# Designing a minibinder for a secreted Pezizales protein

The target is a secreted protein from Pezizales, or possibly one domain of it.

Target sequence: MKFLEIVSLLLLSATANAAVDGLCSVNGTSGVCISTANCASGGGKSTVGFCPNDPADIRCCTKTACGSGGNCRWTNECSGTSVSNQCPGPGGFKCCQPSSGGSIPTIPANKCKPHVVSNGYIILNQFPGKVHTVWCYANKPGDHGTGTALDLMVQDRNIIGQTIAEWTMNNHARLMVKYIIWGQKIWNVEVDKTPRAWSQWRAMEDRGSDTANHWDHTHISFLPA

Starting binder: MKYTYEEFMDQLRAVRDGKKPDPLGALLALYKYWLEHFTYDVVPSWQRDDIEVEIEFTYDAIQ

In silico complex, binder last:
């Protein structure tokens, strides 16, 4: 009993000509030939016509959202980081996070308000691999003392801090933003009212260092829940 | 108000510069005053925001 070979072979059992777990593609999107049932269980989408050497219930399964900004693909097709157990099909079909898509840091949840933690992860998941450390609660006066602020630590003076700040501003209502500080400038929802390019943000007093002037982190203060 | 913006900032700078005998106590008193008086409905918002940043900076500097 045998089969062949536009497809690679995995032999588990019985008969015929199947290349179950074979590579397929739907209009440039990588997939795996598996049963429609297994595809659905794995959160994927089955597309007819892209596994032509397989039985009718084996279709090209794709899953274009997984993990932290990833898509499912074969490990040898992933130029970023392959993450296990987030994709249907065999172990070689993994969640490929972007080439800049490293991990995201853990938000320290102790004494951090739940909505701040949740909305902080929305921001972190938008920028995988870009923020190396997050702070929330600190035993000091201010919004860090009430667990309603996040410091998203980035490489000093890196443009990504501005990018995160502007993206956060543009999503301020969903995220419950009170104000954002980057690079010695501030945007406050109540004061400034409308989003604008960071170059147009209100300037702050120079506090004499890159850390004090927020050149190595994006500070976000949140409204109460 | 007991302090103008500049007078309040000068108090925070004095704490940071080691000119108060009890720096943490002085800072916490200034923080309480800021909470109660430098509110968005009383002062320009840039003053309230700027003082909050200075309070945090001062706290970190005296640790």

All structures and outcomes here are computer predictions, with nothing measured in the laboratory.

## Helix 3 and its neighbour, helix 2

What do D50N and E52K, both in the binder's helix 3, do in the first step? Predicted binding is much weaker, so the starting design remains the reference, the best design so far. Binder Asp50 forms a salt bridge with target Arg207, while binder Glu52 hydrogen-bonds to target Tyr179. The variant cannot be placed reliably on the target. Losing the salt bridge may contribute, as may the long, positive lysine.

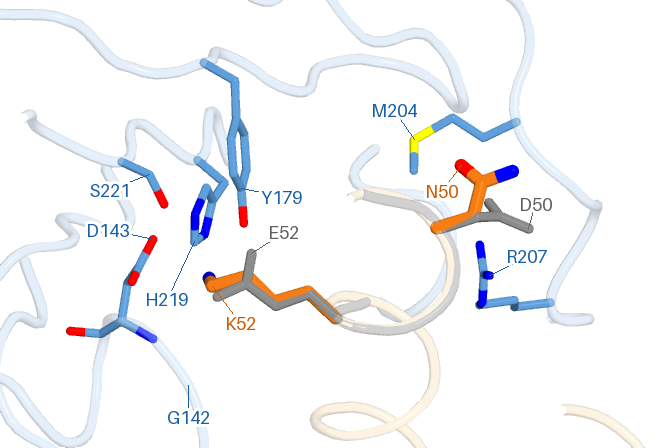
D50N and E52K overlaid on the reference pose near target Asp143, Tyr179 and Arg207, with old side chains gray, new ones orange and target residues blue. The close-ups each come from a single predicted structure, whose polar contacts are dashed; the text goes by what most predictions agree on, which may be fewer bonds.

How does Y31W in helix 2 fare alongside V53L and F57N in helix 3? Computed binding goes down, and the edits are dropped. In the reference, binder Tyr31 lies against target Pro141 and Gly142, hydrogen-bonding to the latter's backbone. Binder Val53 meets target Met204 and Arg207, and binder Phe57 covers target Ala212. The new contacts are uncertain, but removing a hydroxyl, enlarging the valine and giving up an aromatic ring could each spoil the fit.

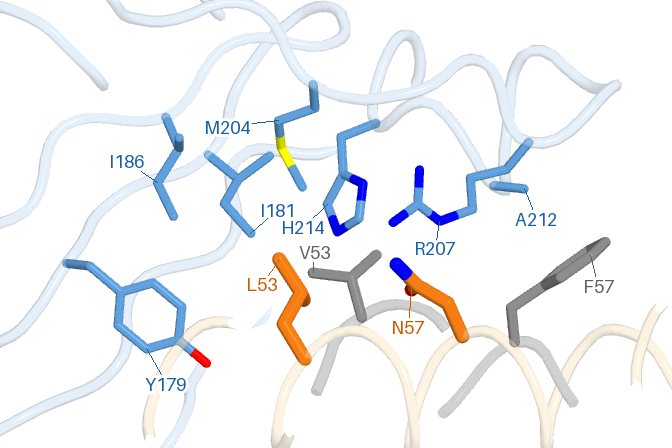
V53L and F57N beside target Met204, Arg207 and Ala212.

What follows from E56K and D60N, farther along helix 3? Predicted binding is far weaker, leaving the reference unchanged. Binder Glu56 and Asp60 both pair with target Lys140. The edits replace these acids with a like charge and a neutral amide, which probably explains why no convincing complex emerges.

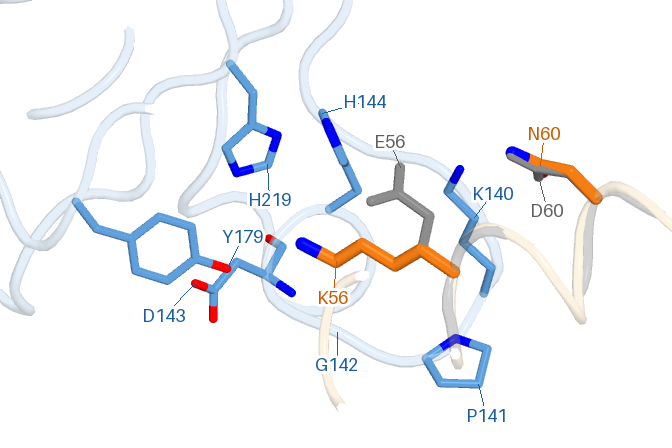
E56K and D60N overlaid on the reference pose near target Lys140 and Asp143.

And if the step combines D50L with E56R? Computed binding goes down sharply, and neither edit is kept. Leucine cannot replace the salt bridge from binder Asp50 to target Arg207. Arginine at binder position 56 might seem to suit the nearby target Asp151, but it would also face target Lys140. With no dependable pose, the lost charge pairs are the likeliest explanation.

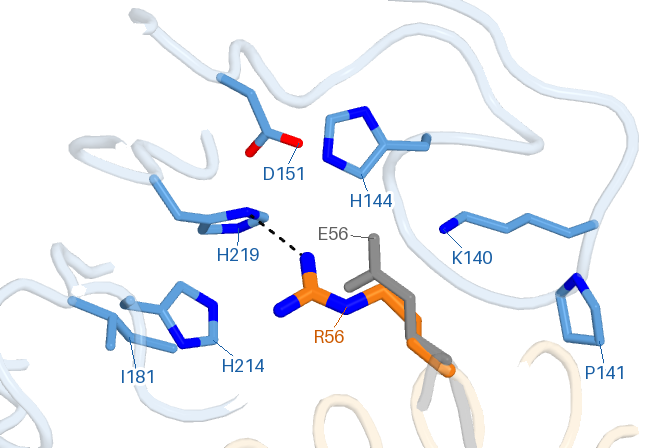
E56R among target Lys140, His144 and Asp151.

## The early turns of helix 3 and the preceding loop

What is the effect of D49Y, D50R and V53M together? Predicted binding is weaker, so the reference stands. Binder Asp49 rests on target Ile186, hydrogen-bonds to target Asn188 and pairs with target Arg202. Tyrosine there is bulky and uncharged, arginine at 50 would confront target Arg207, and methionine lengthens the side chain at 53. The variant's placement is unclear, and the contacts do not explain why this drop is smaller than the previous one.

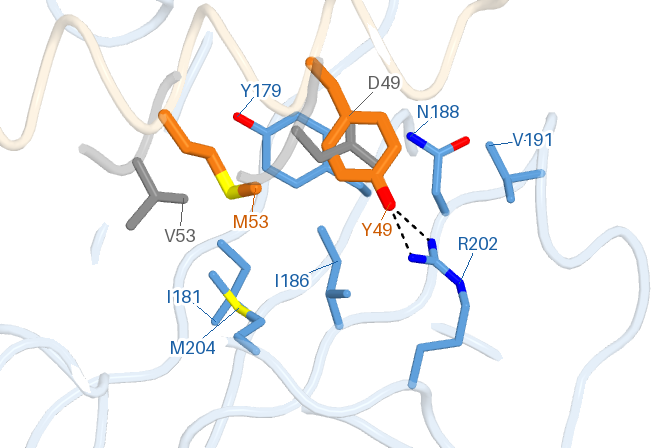
D49Y and V53M near target Ile186, Asn188, Arg202 and Met204.

How does the binder respond to D49L and D50P? Computed binding goes down steeply, the position on the target becomes uncertain, and both edits are discarded. They remove the acids that pair with target Arg202 and Arg207. Leucine's side chain also cannot hydrogen-bond to target Asn188, and proline, lacking a backbone NH, may distort the helix.

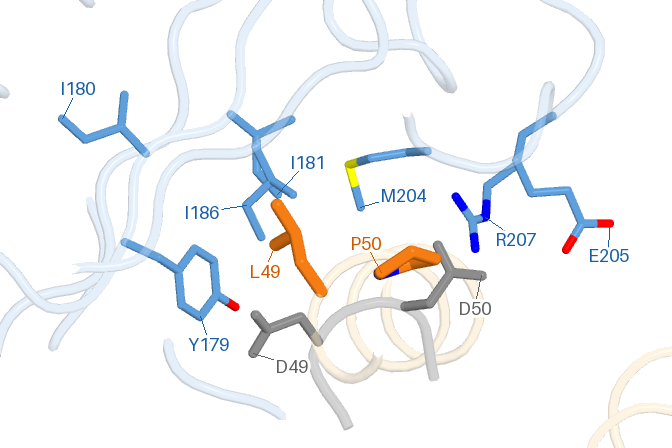
D49L and D50P overlaid on the reference pose near target Ile186, Glu205 and Arg207.

What about Y40H in the loop, paired with E54K in helix 3? The reference stays, because predicted binding is much weaker. Binder Tyr40 hydrogen-bonds to target Asn188, which the shorter histidine may not reach. Binder Glu54 pairs with target Arg207, which should repel a lysine. Either change could lie behind the poorly defined complex.

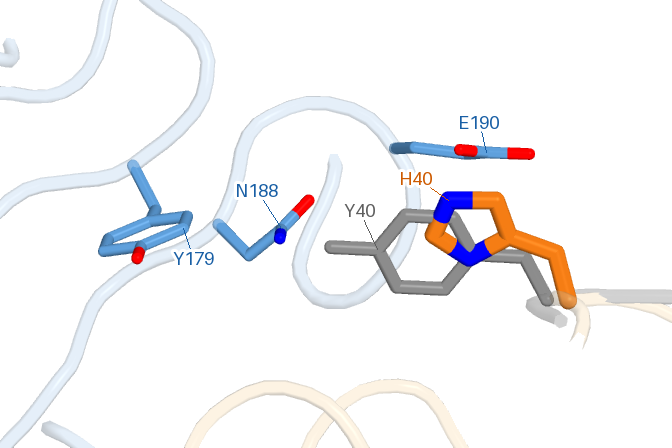
Y40H overlaid on the reference pose beside target Tyr179, Asn188 and Glu190.

Where do the neutral replacements D50S, E54L and E56M lead? Computed binding goes down a long way, and none is retained. Binder Asp50 and Glu54 engage target Arg207, and binder Glu56 engages target Lys140. No trustworthy pose remains without them. Since this step adds no positive charge, it suggests that the acids are valuable in themselves.

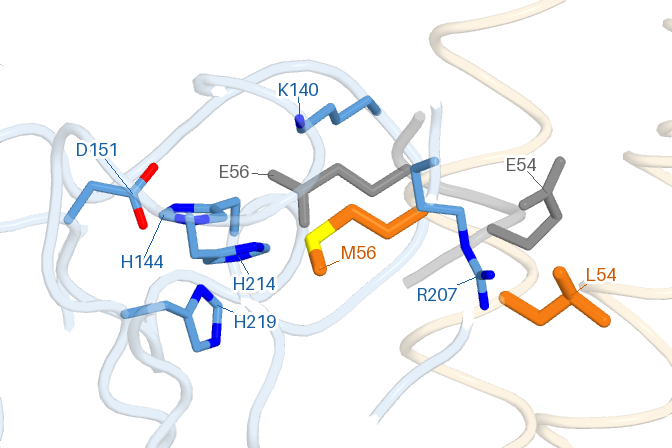
E56M and E54L near target Lys140, His144 and Arg207.

## Along the faces of helices 2 and 3

What happens with W34S in helix 2 plus E52N and A61K in helix 3? Predicted binding is stronger, and this variant becomes the reference, with all three edits. Binder Glu52, despite its hydrogen bond to target Tyr179, sat close to the like charge of target Asp143. Asn52 instead hydrogen-bonds to that aspartate and rests against target Gly142. Turning repulsion into a hydrogen bond is a plausible cause, though positions 34 and 61, which make no lasting target contact before or after, could act indirectly.

The surroundings shift too. Binder Arg16 takes over target Glu205 from binder Arg13, and binder Trp46 settles against target Val191. Binder Asp49 moves from target Ile186 to Tyr179, while binder Tyr40 loses its bond to target Asn188.

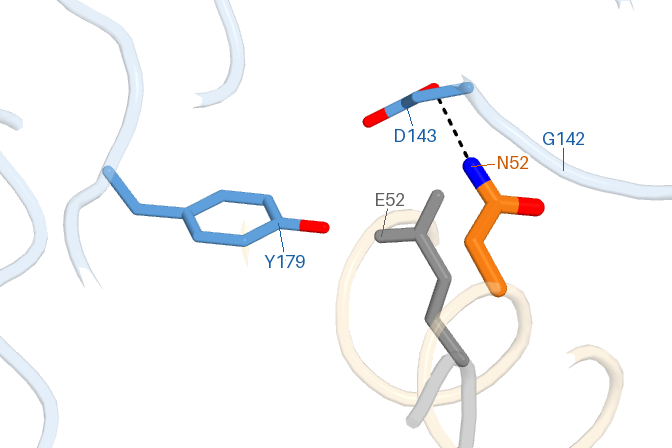
E52N beside target Gly142, Asp143 and Tyr179.

What do W46Y and Y59D, near opposite ends of helix 3, bring? Predicted binding is far weaker than for the new reference, which is kept. Binder Trp46 covers target Val191, and binder Tyr59 lies across target Lys140 and Pro141. Aspartate might attract the lysine, but it offers little surface to the proline, and tyrosine is smaller than tryptophan. Lost packing may be why the variant has no settled placement.

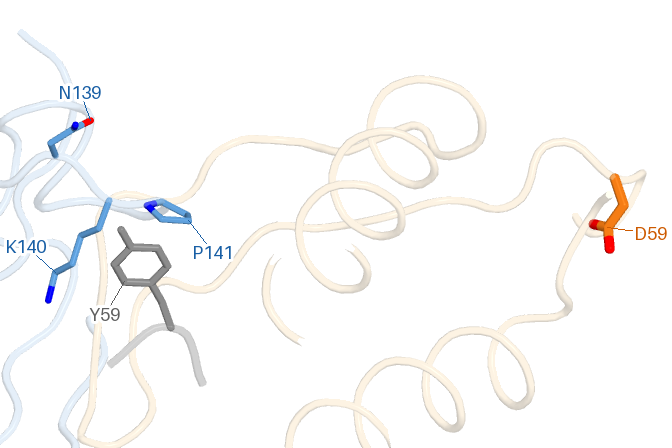
Y59D overlaid on the reference pose near target Asn139, Lys140 and Pro141.

How do S45N and Y59E compare? Computed binding again goes down heavily, so these edits are set aside. Binder Ser45 hydrogen-bonds to target Glu190, an arrangement the larger asparagine may disturb. The variant's contacts are unresolved, but this step and the last both suggest that an acid is a poor substitute for the ring over target Lys140 and Pro141. Neither tests position 59 alone.

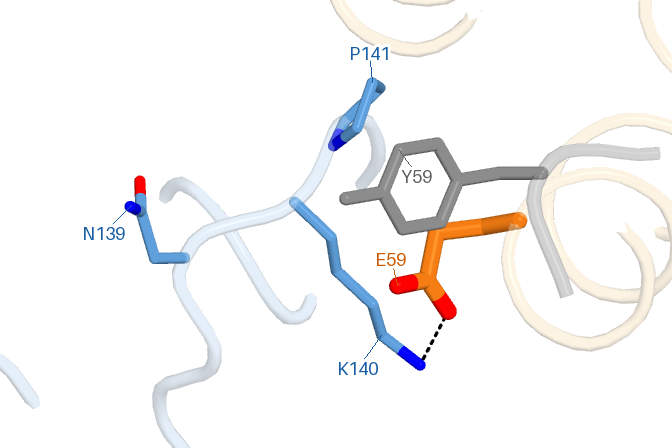
Y59E near target Asn139, Lys140 and Pro141.

What comes of combining Y31G, V53W and E54N? Predicted binding is much weaker, no clear pose appears, and the reference holds. Glycine removes the ring that binder Tyr31 sets against target Pro141 and may destabilize helix 2. Tryptophan could be too large where binder Val53 now meets target Tyr179. Asparagine at 54 would ease repulsion from target Glu205, but it gives up the salt bridge to target Arg207.

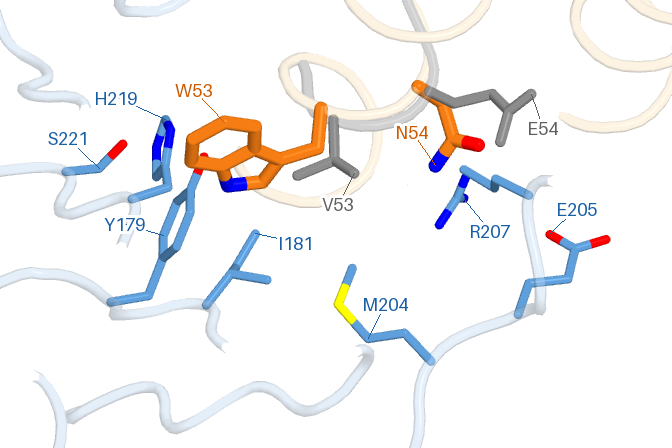
V53W and E54N overlaid on the reference pose near target Tyr179, Glu205 and Arg207.

## The loop and the helices on either side

What results from V43I in the loop and F57Y in helix 3? Computed binding goes up substantially, and both edits enter the reference. Binder Tyr57 keeps the phenylalanine's packing against target Arg207 and Ala212 and adds a hydrogen bond to the Arg207 backbone. Its hydroxyl is the most direct explanation, although Ile43, which like the valine has no persistent target contact, may help shape the loop. Elsewhere, binder Ser45 gains a hydrogen bond to target Lys178, binder Asp50 pairs with target Arg202, and binder Asn52 fits against target Asp143.

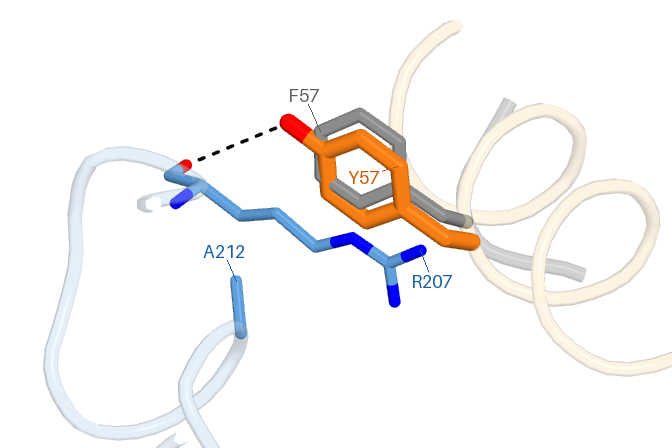
F57Y beside target Arg207 and Ala212.

How do L28Y in helix 2 and D49N in helix 3 change things? Predicted binding is stronger, making this variant the reference. Binder Tyr28 touches target Pro141, as the leucine did. Binder Asn49 gives up the aspartate's salt bridge to target Lys178, yet still nestles against target Lys178 and Tyr179 and hydrogen-bonds to target Asn188. Charge therefore seems dispensable at 49.

Binder Tyr40 now leans on target Lys178 and hydrogen-bonds to it, while binder Ser45 lets go. Binder Glu56 adds packing against target Lys140, and binder Asn52 leaves target Gly142. These mixed changes do not reveal which edit helps.

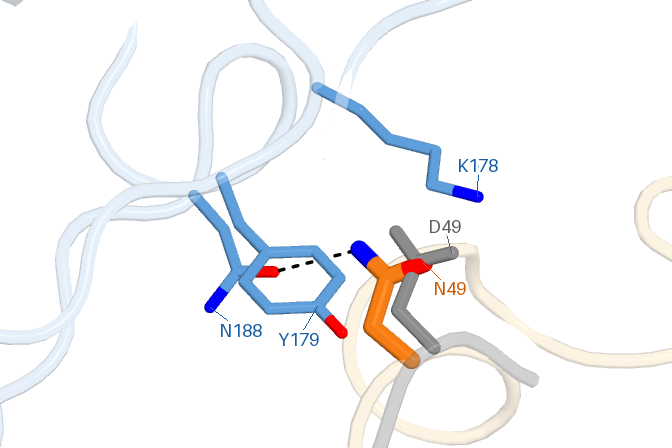
D49N among target Lys178, Tyr179 and Asn188.

What does the set Y40E, D50Y and N52Y do? Computed binding goes down markedly, and it is not carried forward. Glutamate at 40 could pair with target Lys178 but lacks the ring that lies against it. Tyrosine at 50 forfeits the salt bridge to target Arg202, and at 52 it may crowd target Asp143. These remain inferences, since the variant cannot be positioned with confidence.

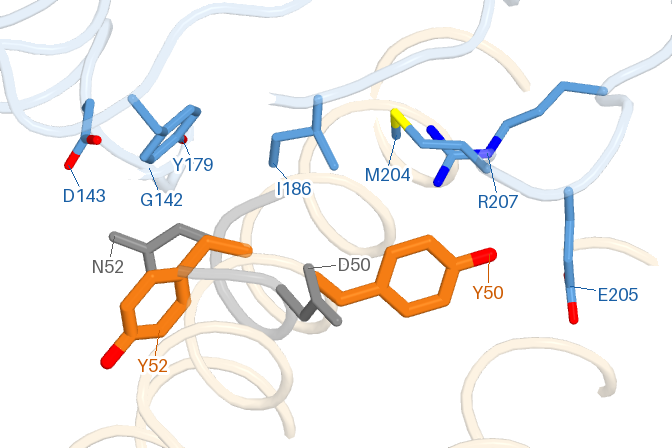
D50Y and N52Y near target Asp143, Tyr179 and Arg207.

What about N49L with E54T, both in helix 3? Predicted binding is far weaker, so the reference is unchanged. Leucine resembles binder Asn49 in size but cannot reproduce its hydrogen bond to target Asn188. Threonine lacks the reach and charge that pair binder Glu54 with target Arg207. Either loss might account for the uncertain pose.

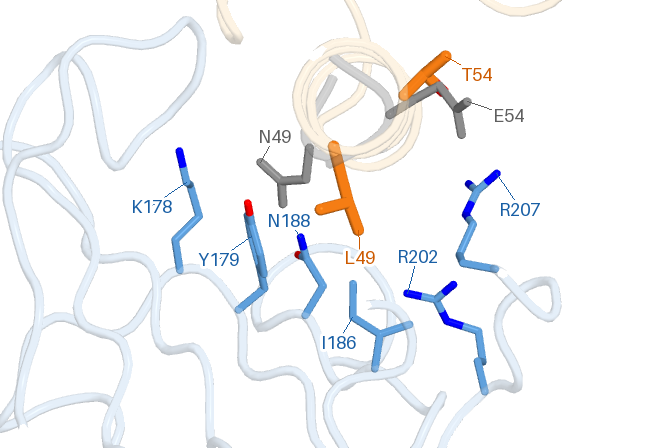
N49L and E54T near target Lys178, Asn188 and Arg207.

How does L27A in helix 2 fare with E56Y in helix 3? Computed binding goes down greatly, with no reliable complex, and the edits are dropped. Binder Leu27 only grazes target Pro141. Binder Glu56, by contrast, pairs with target Lys140 and hydrogen-bonds to the backbone of target Asp143 and His144. A bulky neutral ring there is the likelier cause, though the alanine could affect the binder's fold.

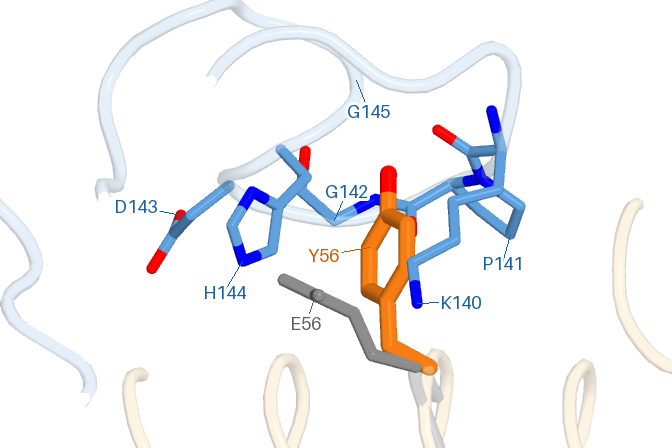
E56Y overlaid on the reference pose near target Lys140, Asp143 and His144.

## The resulting interface

The best design carries L28Y, W34S, V43I, D49N, E52N, F57Y and A61K, and its predicted binding is much stronger than the starting binder's, with a confidently modelled interface.

Best binder: MKYTYEEFMDQLRAVRDGKKPDPLGALYALYKYSLEHFTYDVIPSWQRNDINVEIEYTYDKIQ

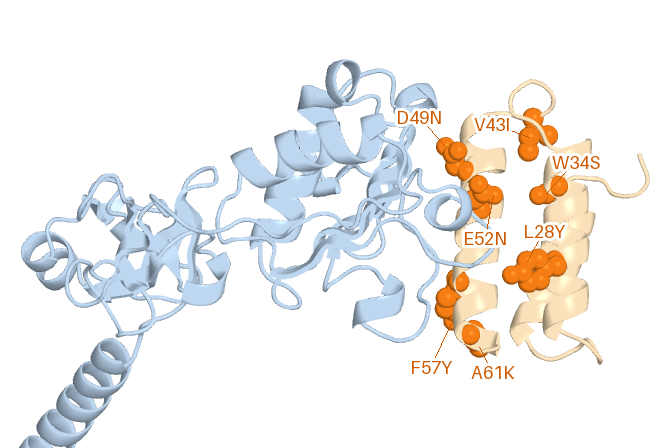
The whole final complex, with the target pale blue, the binder pale orange and side chains that differ from the start as orange spheres.

## What this target wants from a binder

Every step combines edits, so preferences at single positions are inferred. The predictions favor a helix 3 that presents acids to the target's basic residues: binder Glu56 and Asp60 to Lys140, binder Asp50 to Arg202, and binder Glu54 to Arg207. They favor small neutral amides at binder positions 52 and 49, hydrogen-bonding to target Asp143 and Asn188 respectively, and a compact valine at 53 against target Tyr179 and Ile181.

Aromatic side chains complete the favored interface. Binder Tyr28, Tyr31 and Tyr59 gather around target Pro141, binder Tyr40 lies on target Lys178, and binder Trp46 covers target Val191. Binder Tyr57 both packs against target Arg207 and bonds to its backbone. Binder Ser45 and Arg16 meet target Glu190 and Glu205 respectively.

The predictions argue against neutralizing or reversing the acids at binder positions 50, 54, 56 and 60, putting hydrophobic or bulky groups at 49 and 52, enlarging 53, or removing the rings at 31, 57 and 59. They favor keeping the charge pairs and packing while adding hydrogen bonds through modest changes in side-chain shape.